# Designing a minibinder against an SMI1/KNR4 family protein

A surface that mixes greasy side chains with carboxylates poses two problems at once. A binder must cover the nonpolar groups closely enough to displace water, yet leave no buried charge without a partner. The site on this SMI1/KNR4 family protein from Bacteroidota was such a surface, and an 80-residue helical minibinder was placed against it. All structures and binding effects described here were model predictions, and experiments might show otherwise.

Target sequence: MAKSLVIILISLLTSCISKSNKSTYVSDLEDYVPKDSSFYKTNLTSISKQMIRLAEYDFTENQVQSIWIGNRGATPEEIKKTEDRLRINLPNDYRDFILTSNGFQKINEVEPTFFSIGEIDYLKNVDTNLIEIWKAFGTYDIGKTLEKSIIIGGIMEEQSFLLIPPDNQYKNWRYWKFAAWIPGEEPYENLKEYFSKVLEFMNELEQ

Starting binder: LRLEDYREEIESFTPQQRELLEDALEALDDYAADEDTSEPSPAYIEARDAIRALAVAVGDPESPLVMALFRELKEIRKSK

A model of the two together, with the target as the first chain:
Amino acid sequence: MAKSLVIILISLLTSCISKSNKSTYVSDLEDYVPKDSSFYKTNLTSISKQMIRLAEYDFTENQVQSIWIGNRGATPEEIKKTEDRLRINLPNDYRDFILTSNGFQKINEVEPTFFSIGEIDYLKNVDTNLIEIWKAFGTYDIGKTLEKSIIIGGIMEEQSFLLIPPDNQYKNWRYWKFAAWIPGEEPYENLKEYFSKVLEFMNELEQ
Amino acid sequence: LRLEDYREEIESFTPQQRELLEDALEALDDYAADEDTSEPSPAYIEARDAIRALAVAVGDPESPLVMALFRELKEIRKSK
Repeated sequence: MAKSLVIILISLLTSCISKSNKSTYVSDLEDYVPKDSSFYKTNLTSISKQMIRLAEYDFTENQVQSIWIGNRGATPEEIKKTEDRLRINLPNDYRDFILTSNGFQKINEVEPTFFSIGEIDYLKNVDTNLIEIWKAFGTYDIGKTLEKSIIIGGIMEEQSFLLIPPDNQYKNWRYWKFAAWIPGEEPYENLKEYFSKVLEFMNELEQ
Repeated sequence: LRLEDYREEIESFTPQQRELLEDALEALDDYAADEDTSEPSPAYIEARDAIRALAVAVGDPESPLVMALFRELKEIRKSK
């Protein structure tokens, strides 16, 4: 089988030409060259290896032989369909994850399931009560932040994972693992940091 | 769940926090008795959200009572 790596490397030159038009999130998913897909491939393979070693779940022979618990990568078209539905461009770090693995199952009882790109939605469409509880009984600013967030994993679980779009006060996307109790938020700089810390923790566990 | 194990914490609660605790305990009892097999069941969601409301109103990340309530919710769910 021919290696996709050779074809992808040649096509990188074409993608570089198209990057000059990147002042808005809306315009250029098809021109996007993933920057972090080798990170996610390597990191999620290492996480998969630890999941197999720790054996909290049963895996198929193909998963064990390939050392891959993740999914197939999403296509750019699948990502675009979701971005059109949500009327927003998702952050490149999250796109790189989804292009590598279209969601990811629970790693253990603590970490959330990550949804496929077609399953994500605004939190306000999925769990309005959480937003209203925080506004009413907690920090109103957290409730307002939840109101604009996108849930990318962990619905009906103890922990969820949220992406929060930039606004007038916070110019960058925010990445929150979120629990019901205070502090509800556990912020990450990006999804790479989150998965790196998950792997670091798993490496410290005995079989 | 034995509430006597959390007496000092409960004695410190405001009237609102006590009402939220009573709501959470009632919702947990209703969920435990519920025969609906859907996942998630409406009784599960109601119990979870009642505990969430108490947790946020208490505002203590190390509340032993709030942690015990979520643990009980999880144990009831596993028994279904």

Below, residues numbered above 80 belong to the target, and all substitutions were in the binder. The site comprised the helical residues N129, L130, I133, W134 and F137, and the loop residues D127, G138, M156, E158 and A180 to P183.

Binder helix 3 lay at the center. Its R52 formed a salt bridge with D127, D49 hydrogen-bonded to N129, and A53 and V56 rested on I133 and F137. Around this core, Q16 and L20 of helix 2 met F137, P40 and Y44 met M156, P61 met I182 and P183, and F70 of helix 4 met W181.

## R48K, D49E and R52T

The R48K/D49E/R52T mutant looked like a worse binder in the predictions than the starting design. On helix 3, K48 found the target's E157 backbone, and E49 kept the hydrogen bond to N129. The short T52, however, retained only I133, losing the salt bridge to D127 and the packing against L130 and A180. That loss was the likeliest cost.

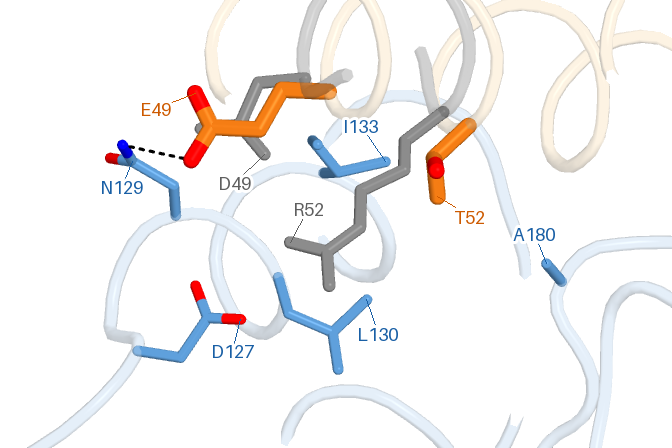
R52T and D49E near target D127, N129, L130, I133 and A180, with old side chains gray, new ones orange and target residues blue. These views use one predicted model apiece and draw its polar contacts as dashes; the description keeps to bonds found in a majority of the models.

## A55V, D60E and R77D

With A55V, D60E and R77D, predicted recognition of the target was poorer than in the starting design. V55 on helix 3 gained packing against P183, E60 in the following loop remained marginal, and D77 on helix 4 lost a faint contact with M156. These small shifts did not explain the decline.

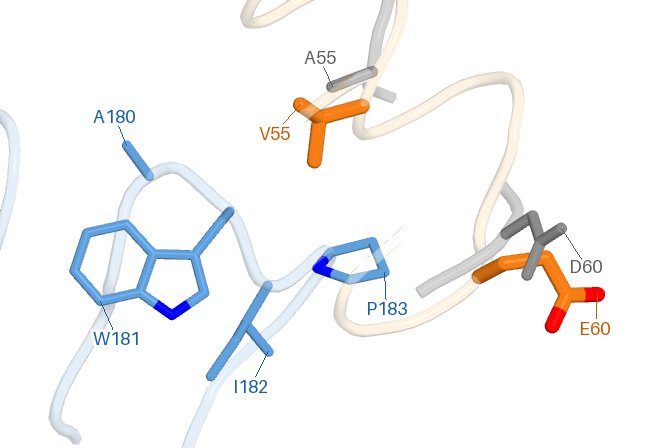
A55V and D60E beside target A180, W181, I182 and P183.

## D49N and K74N

For D49N with K74N, computed binding deteriorated. The amide at 49 removed a negative charge near the target's D127, but the hydrogen bond to N129 disappeared too. Position 74 on helix 4 made no lasting contact either way. Relieving the apparent repulsion was evidently not enough.

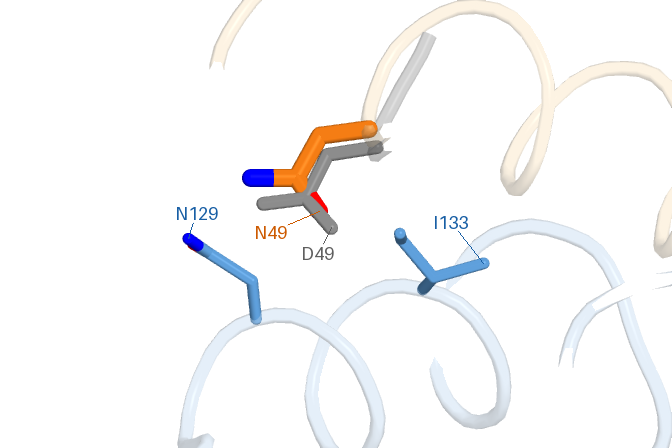
D49N beside target N129 and I133.

## Y44F, V56F and K74L

The Y44F/V56F/K74L mutant looked like a far worse binder, and no reliable complex was predicted. Y44 had covered M156, and K74 had been free. V56 had nestled among I133, W134 and F137, where a phenyl ring may have been too bulky.

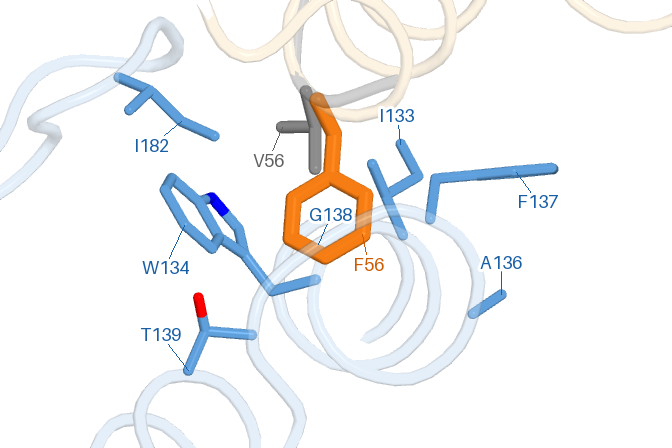
V56F, laid onto the earlier pose, with target I133, W134, F137 and their neighbors.

## L20P and R52Q

With L20P and R52Q, modelled recognition was much poorer, and the binder's placement became uncertain. Proline lacks a backbone NH and could have distorted helix 2 where leucine had touched F137. Neutral glutamine could not replace the ion pair with D127. Either substitution might have been responsible.

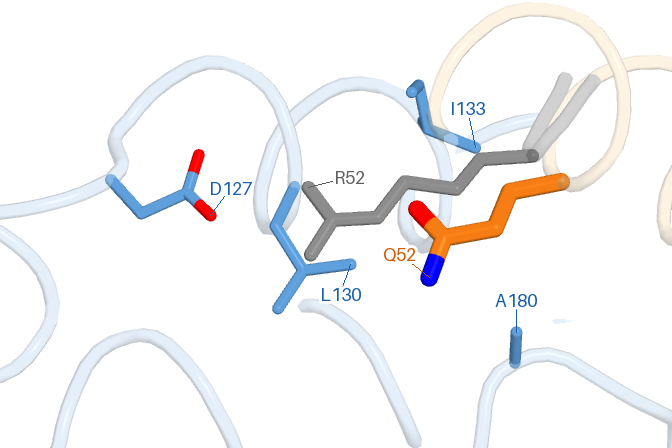
R52Q with target D127, L130, I133 and A180.

## Y44F and K74R

For Y44F with K74R, predicted binding persisted essentially unchanged. F44 let go of M156, which the neighboring binder residue I45 picked up, while R74 reached a salt bridge with E158. The new ion pair brought no net gain, and the starting design was retained.

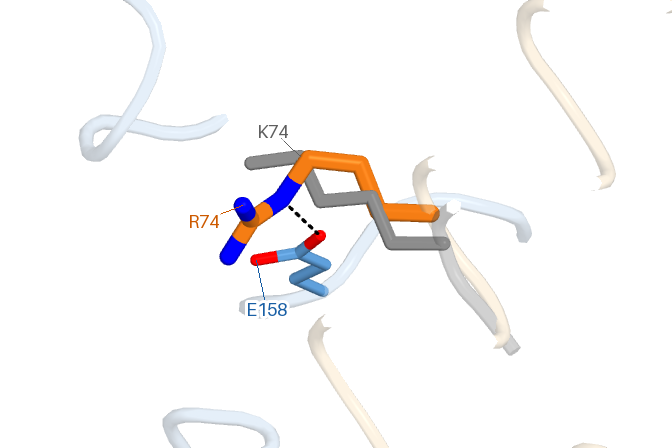
K74R beside target E158.

## P40E and P61A

The P40E/P61A mutant looked neither better nor worse in the predictions. E40 still lay against M156, and A61 kept I182 while losing P183. Both loop prolines thus appeared replaceable, though neither substitution was carried forward.

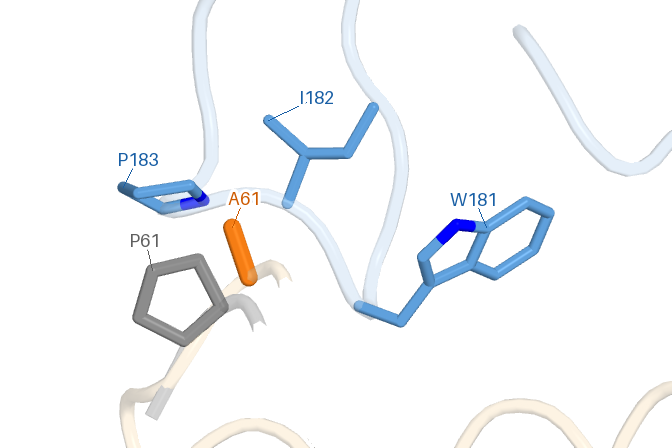
P61A beside target W181, I182 and P183.

## L20F, V56E and P61S

With L20F, V56E and P61S, predicted recognition was far poorer, leaving no dependable structure of the complex. All three positions had made nonpolar contacts. V56E was the chief suspect, because burying a carboxylate against I133, W134 and F137 would strip its water without supplying a countercharge.

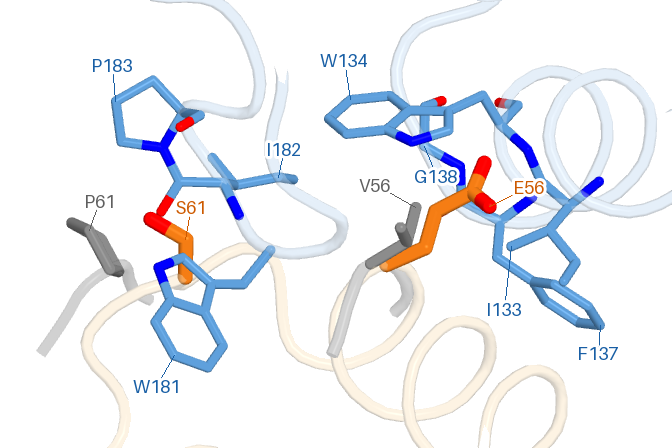
V56E and P61S, laid onto the earlier pose, with target I133, W134, F137, G138 and W181 to P183.

## D49M and F70L

For D49M with F70L, computed binding deteriorated sharply, and no convincing arrangement emerged. Methionine was a poor substitute for the carboxylate that had bonded to N129, and leucine removed the aromatic ring that had met W181. The two effects could not be separated.

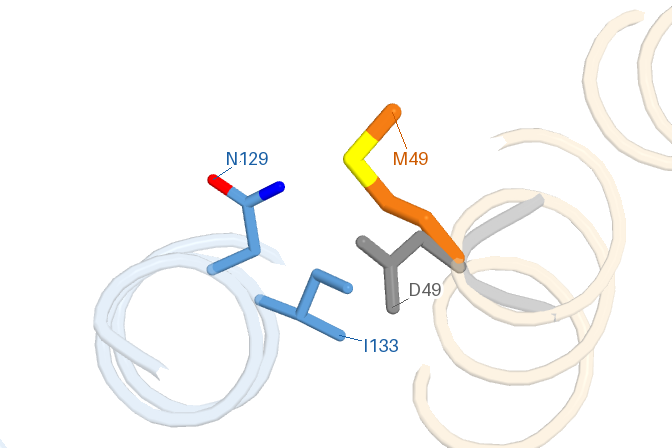
D49M, laid onto the earlier pose, with target N129 and I133.

## R52K and A55D

The R52K/A55D mutant looked like a much worse binder, with no trustworthy predicted position on the target. Lysine preserved the charge at 52 but lacked arginine's reach and flat guanidinium group. Aspartate put a charge where alanine had grazed W181. Both were plausible liabilities.

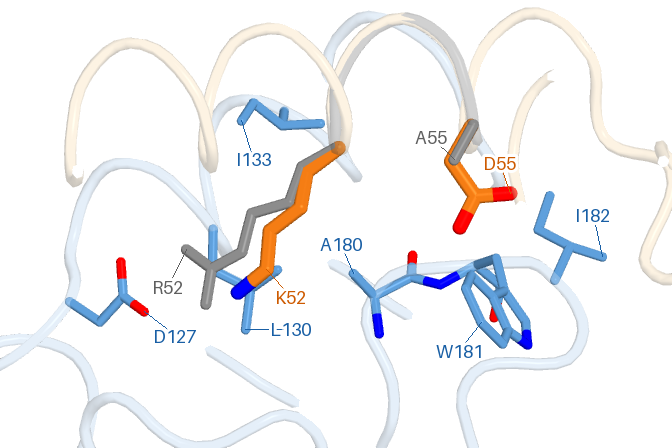
R52K and A55D, laid onto the earlier pose, with target D127, L130, I133 and A180 to I182.

## G59T, K74Y and R77L

With G59T, K74Y and R77L, modelled recognition was far poorer, and the complex was ill defined. The original residues had at most brushed I182 and M156, so their contacts offered little explanation. The loop may have needed a small residue at 59, or helix 4 its positive charges near E158.

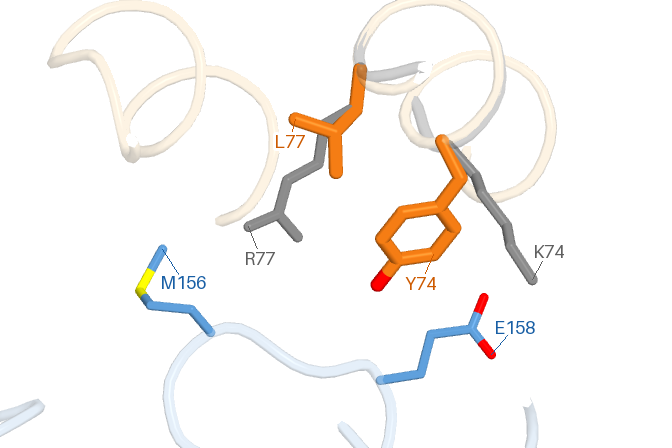
K74Y and R77L, laid onto the earlier pose, with target M156 and E158.

## D49L and R77F

For D49L with R77F, predicted binding deteriorated severely, again without a credible complex. Leucine could not hydrogen-bond to N129, and phenylalanine replaced a charged residue at the edge of M156. As with D49M, a nonpolar side chain may have suited this polar spot badly.

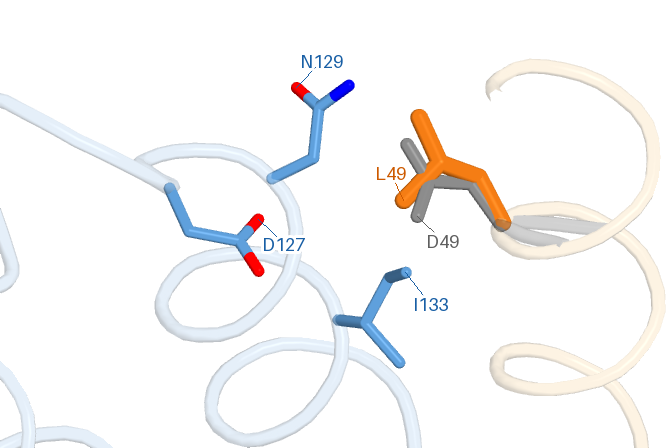
D49L, laid onto the earlier pose, with target D127, N129 and I133.

## Y44F, V66I and F70Y

The Y44F/V66I/F70Y mutant looked like a better binder in the predictions and became the best design so far. F44 stayed on M156, and I66 on helix 4 just reached W181. Y70 kept the ring against W181, added packing on A180 and hydrogen-bonded to the A180 backbone. Its hydroxyl offered the clearest explanation, although it was not tested alone.

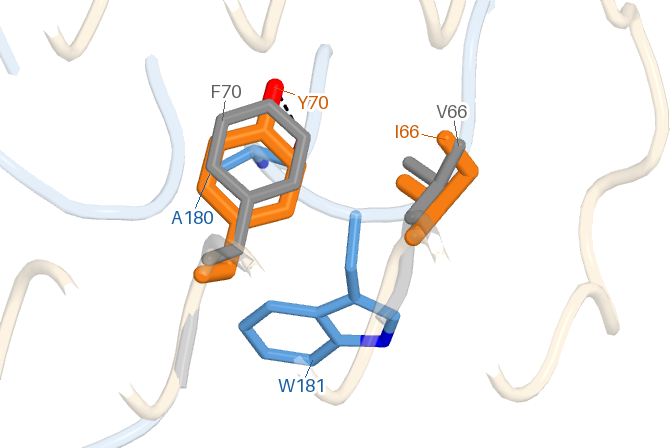
F70Y and V66I beside target A180 and W181.

## D23N and A57L

With D23N and A57L added, predicted recognition improved over the best design so far, and both were kept. Position 23 on helix 2 remained out of contact. On helix 3, L57 packed against F137, which alanine had only skimmed, probably burying more of the ring. Elsewhere, R77 gained a hydrogen bond to the M156 backbone, and P61 left I182.

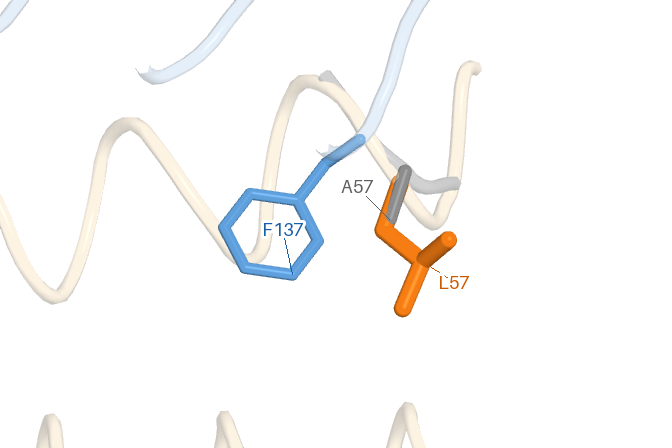
A57L beside target F137.

## F44Y and A55L

For F44Y with A55L, computed binding improved again, and this mutant became the best design so far. The restored tyrosine lay on M156, as phenylalanine had. L55 spanned W181, I182 and P183, where alanine had scarcely made contact, although A53 slipped off I133. Valine had earlier packed only on P183, suggesting that this loop rewarded reach as well as hydrophobicity.

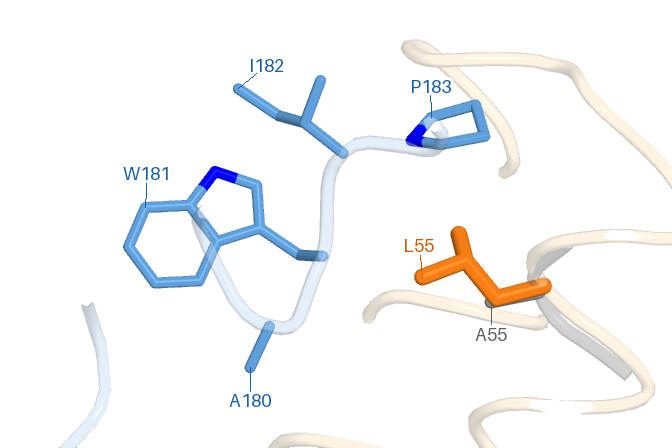
A55L beside target A180, W181, I182 and P183.

## R48L and A53L

The R48L/A53L mutant looked far worse in the predictions than the best design so far. R48 had by then formed a salt bridge with D127, which leucine gave up to lie against E157. L53 still touched F137, but the binder shifted toward E157, pulling L20 off F137 and P40 and I45 off M156. The lost charge, extra bulk at 53, or both could have displaced it.

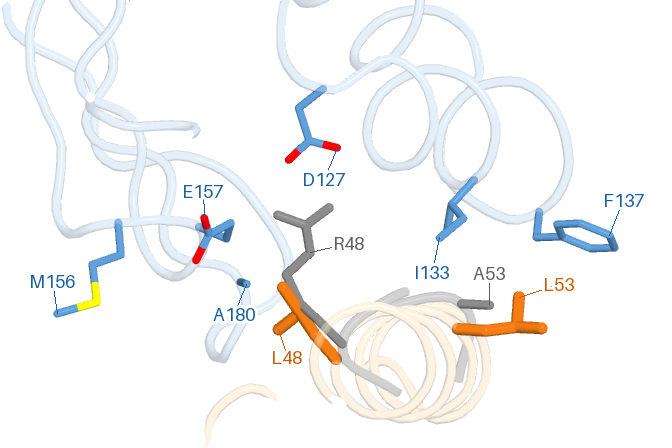
A53L and R48L with target D127, I133, F137, M156, E157 and A180.

## R52Q and G59A

With R52Q and G59A, modelled recognition was poorer than in the best design so far. Q52 hydrogen-bonded to the A180 backbone but surrendered the D127 salt bridge and the packing on L130 and I133. A59, like glycine, only grazed P183, so the loss of arginine was the more probable cause.

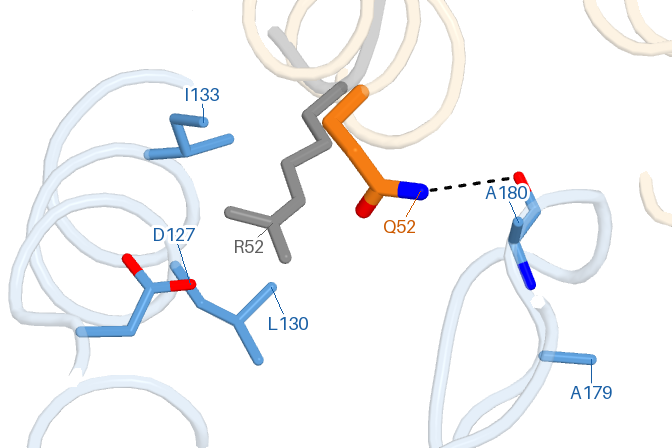
R52Q with target D127, L130, I133, A179 and A180.

## P61M and Y70L

For P61M with Y70L, predicted binding deteriorated greatly relative to the best design so far. M61 added I182 to its contact with P183. Y70, however, had come to hydrogen-bond to E158 and pack against E158, A180 and W181, and leucine retained only W181. K74 also lost its packing on E158, and I45 left M156. The missing phenol probably outweighed the gain in the loop.

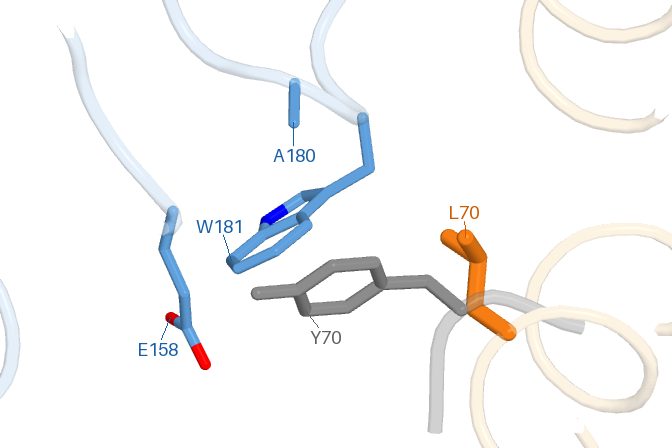
Y70L beside target E158, A180 and W181.

## What this target wants from a binder

The best design overall carried D23N, A55L, A57L, V66I and F70Y, with position 44 back at tyrosine. It was predicted to bind far better than the start, through a confidently modelled interface.

Final binder: LRLEDYREEIESFTPQQRELLENALEALDDYAADEDTSEPSPAYIEARDAIRALLVLVGDPESPLIMALYRELKEIRKSK

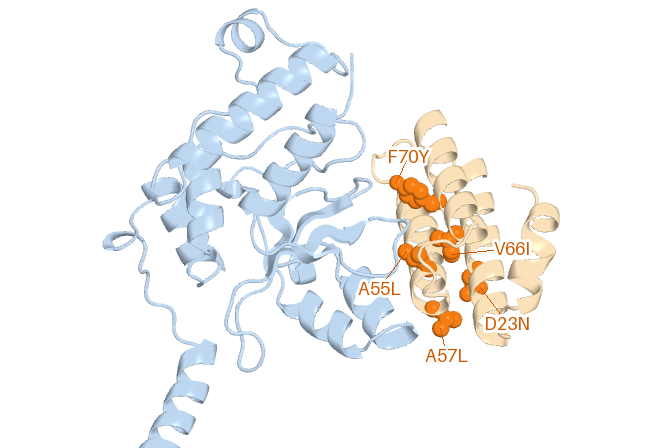
The whole final complex, with the target pale blue, the binder pale orange and side chains that differ from the start as orange spheres.

The predictions favored a nonpolar core on helix 3: compact V56 against the target's I133, W134 and F137, small A53 beside F137, and leucines at 57 and 55 to cover F137 and the W181 to P183 loop. Binder L20 added to the cover on F137, while P40, Y44 and I45 lay on M156.

Around that core, they favored specific polar partners: arginines at 48 and 52 for D127, aspartate at 49 for N129 despite the nearby like charge, and tyrosine at 70 for both W181 and E158. K74 also paired with E158, and R77 bonded to the M156 backbone.

Most substitutions were tested in groups, so the warnings remained inferences. The predictions argued against replacing R52 or D49, against bulk or charge at 56, against a larger residue at 53 or an acid at 55, and against exchanging the aromatic ring at 70 for leucine.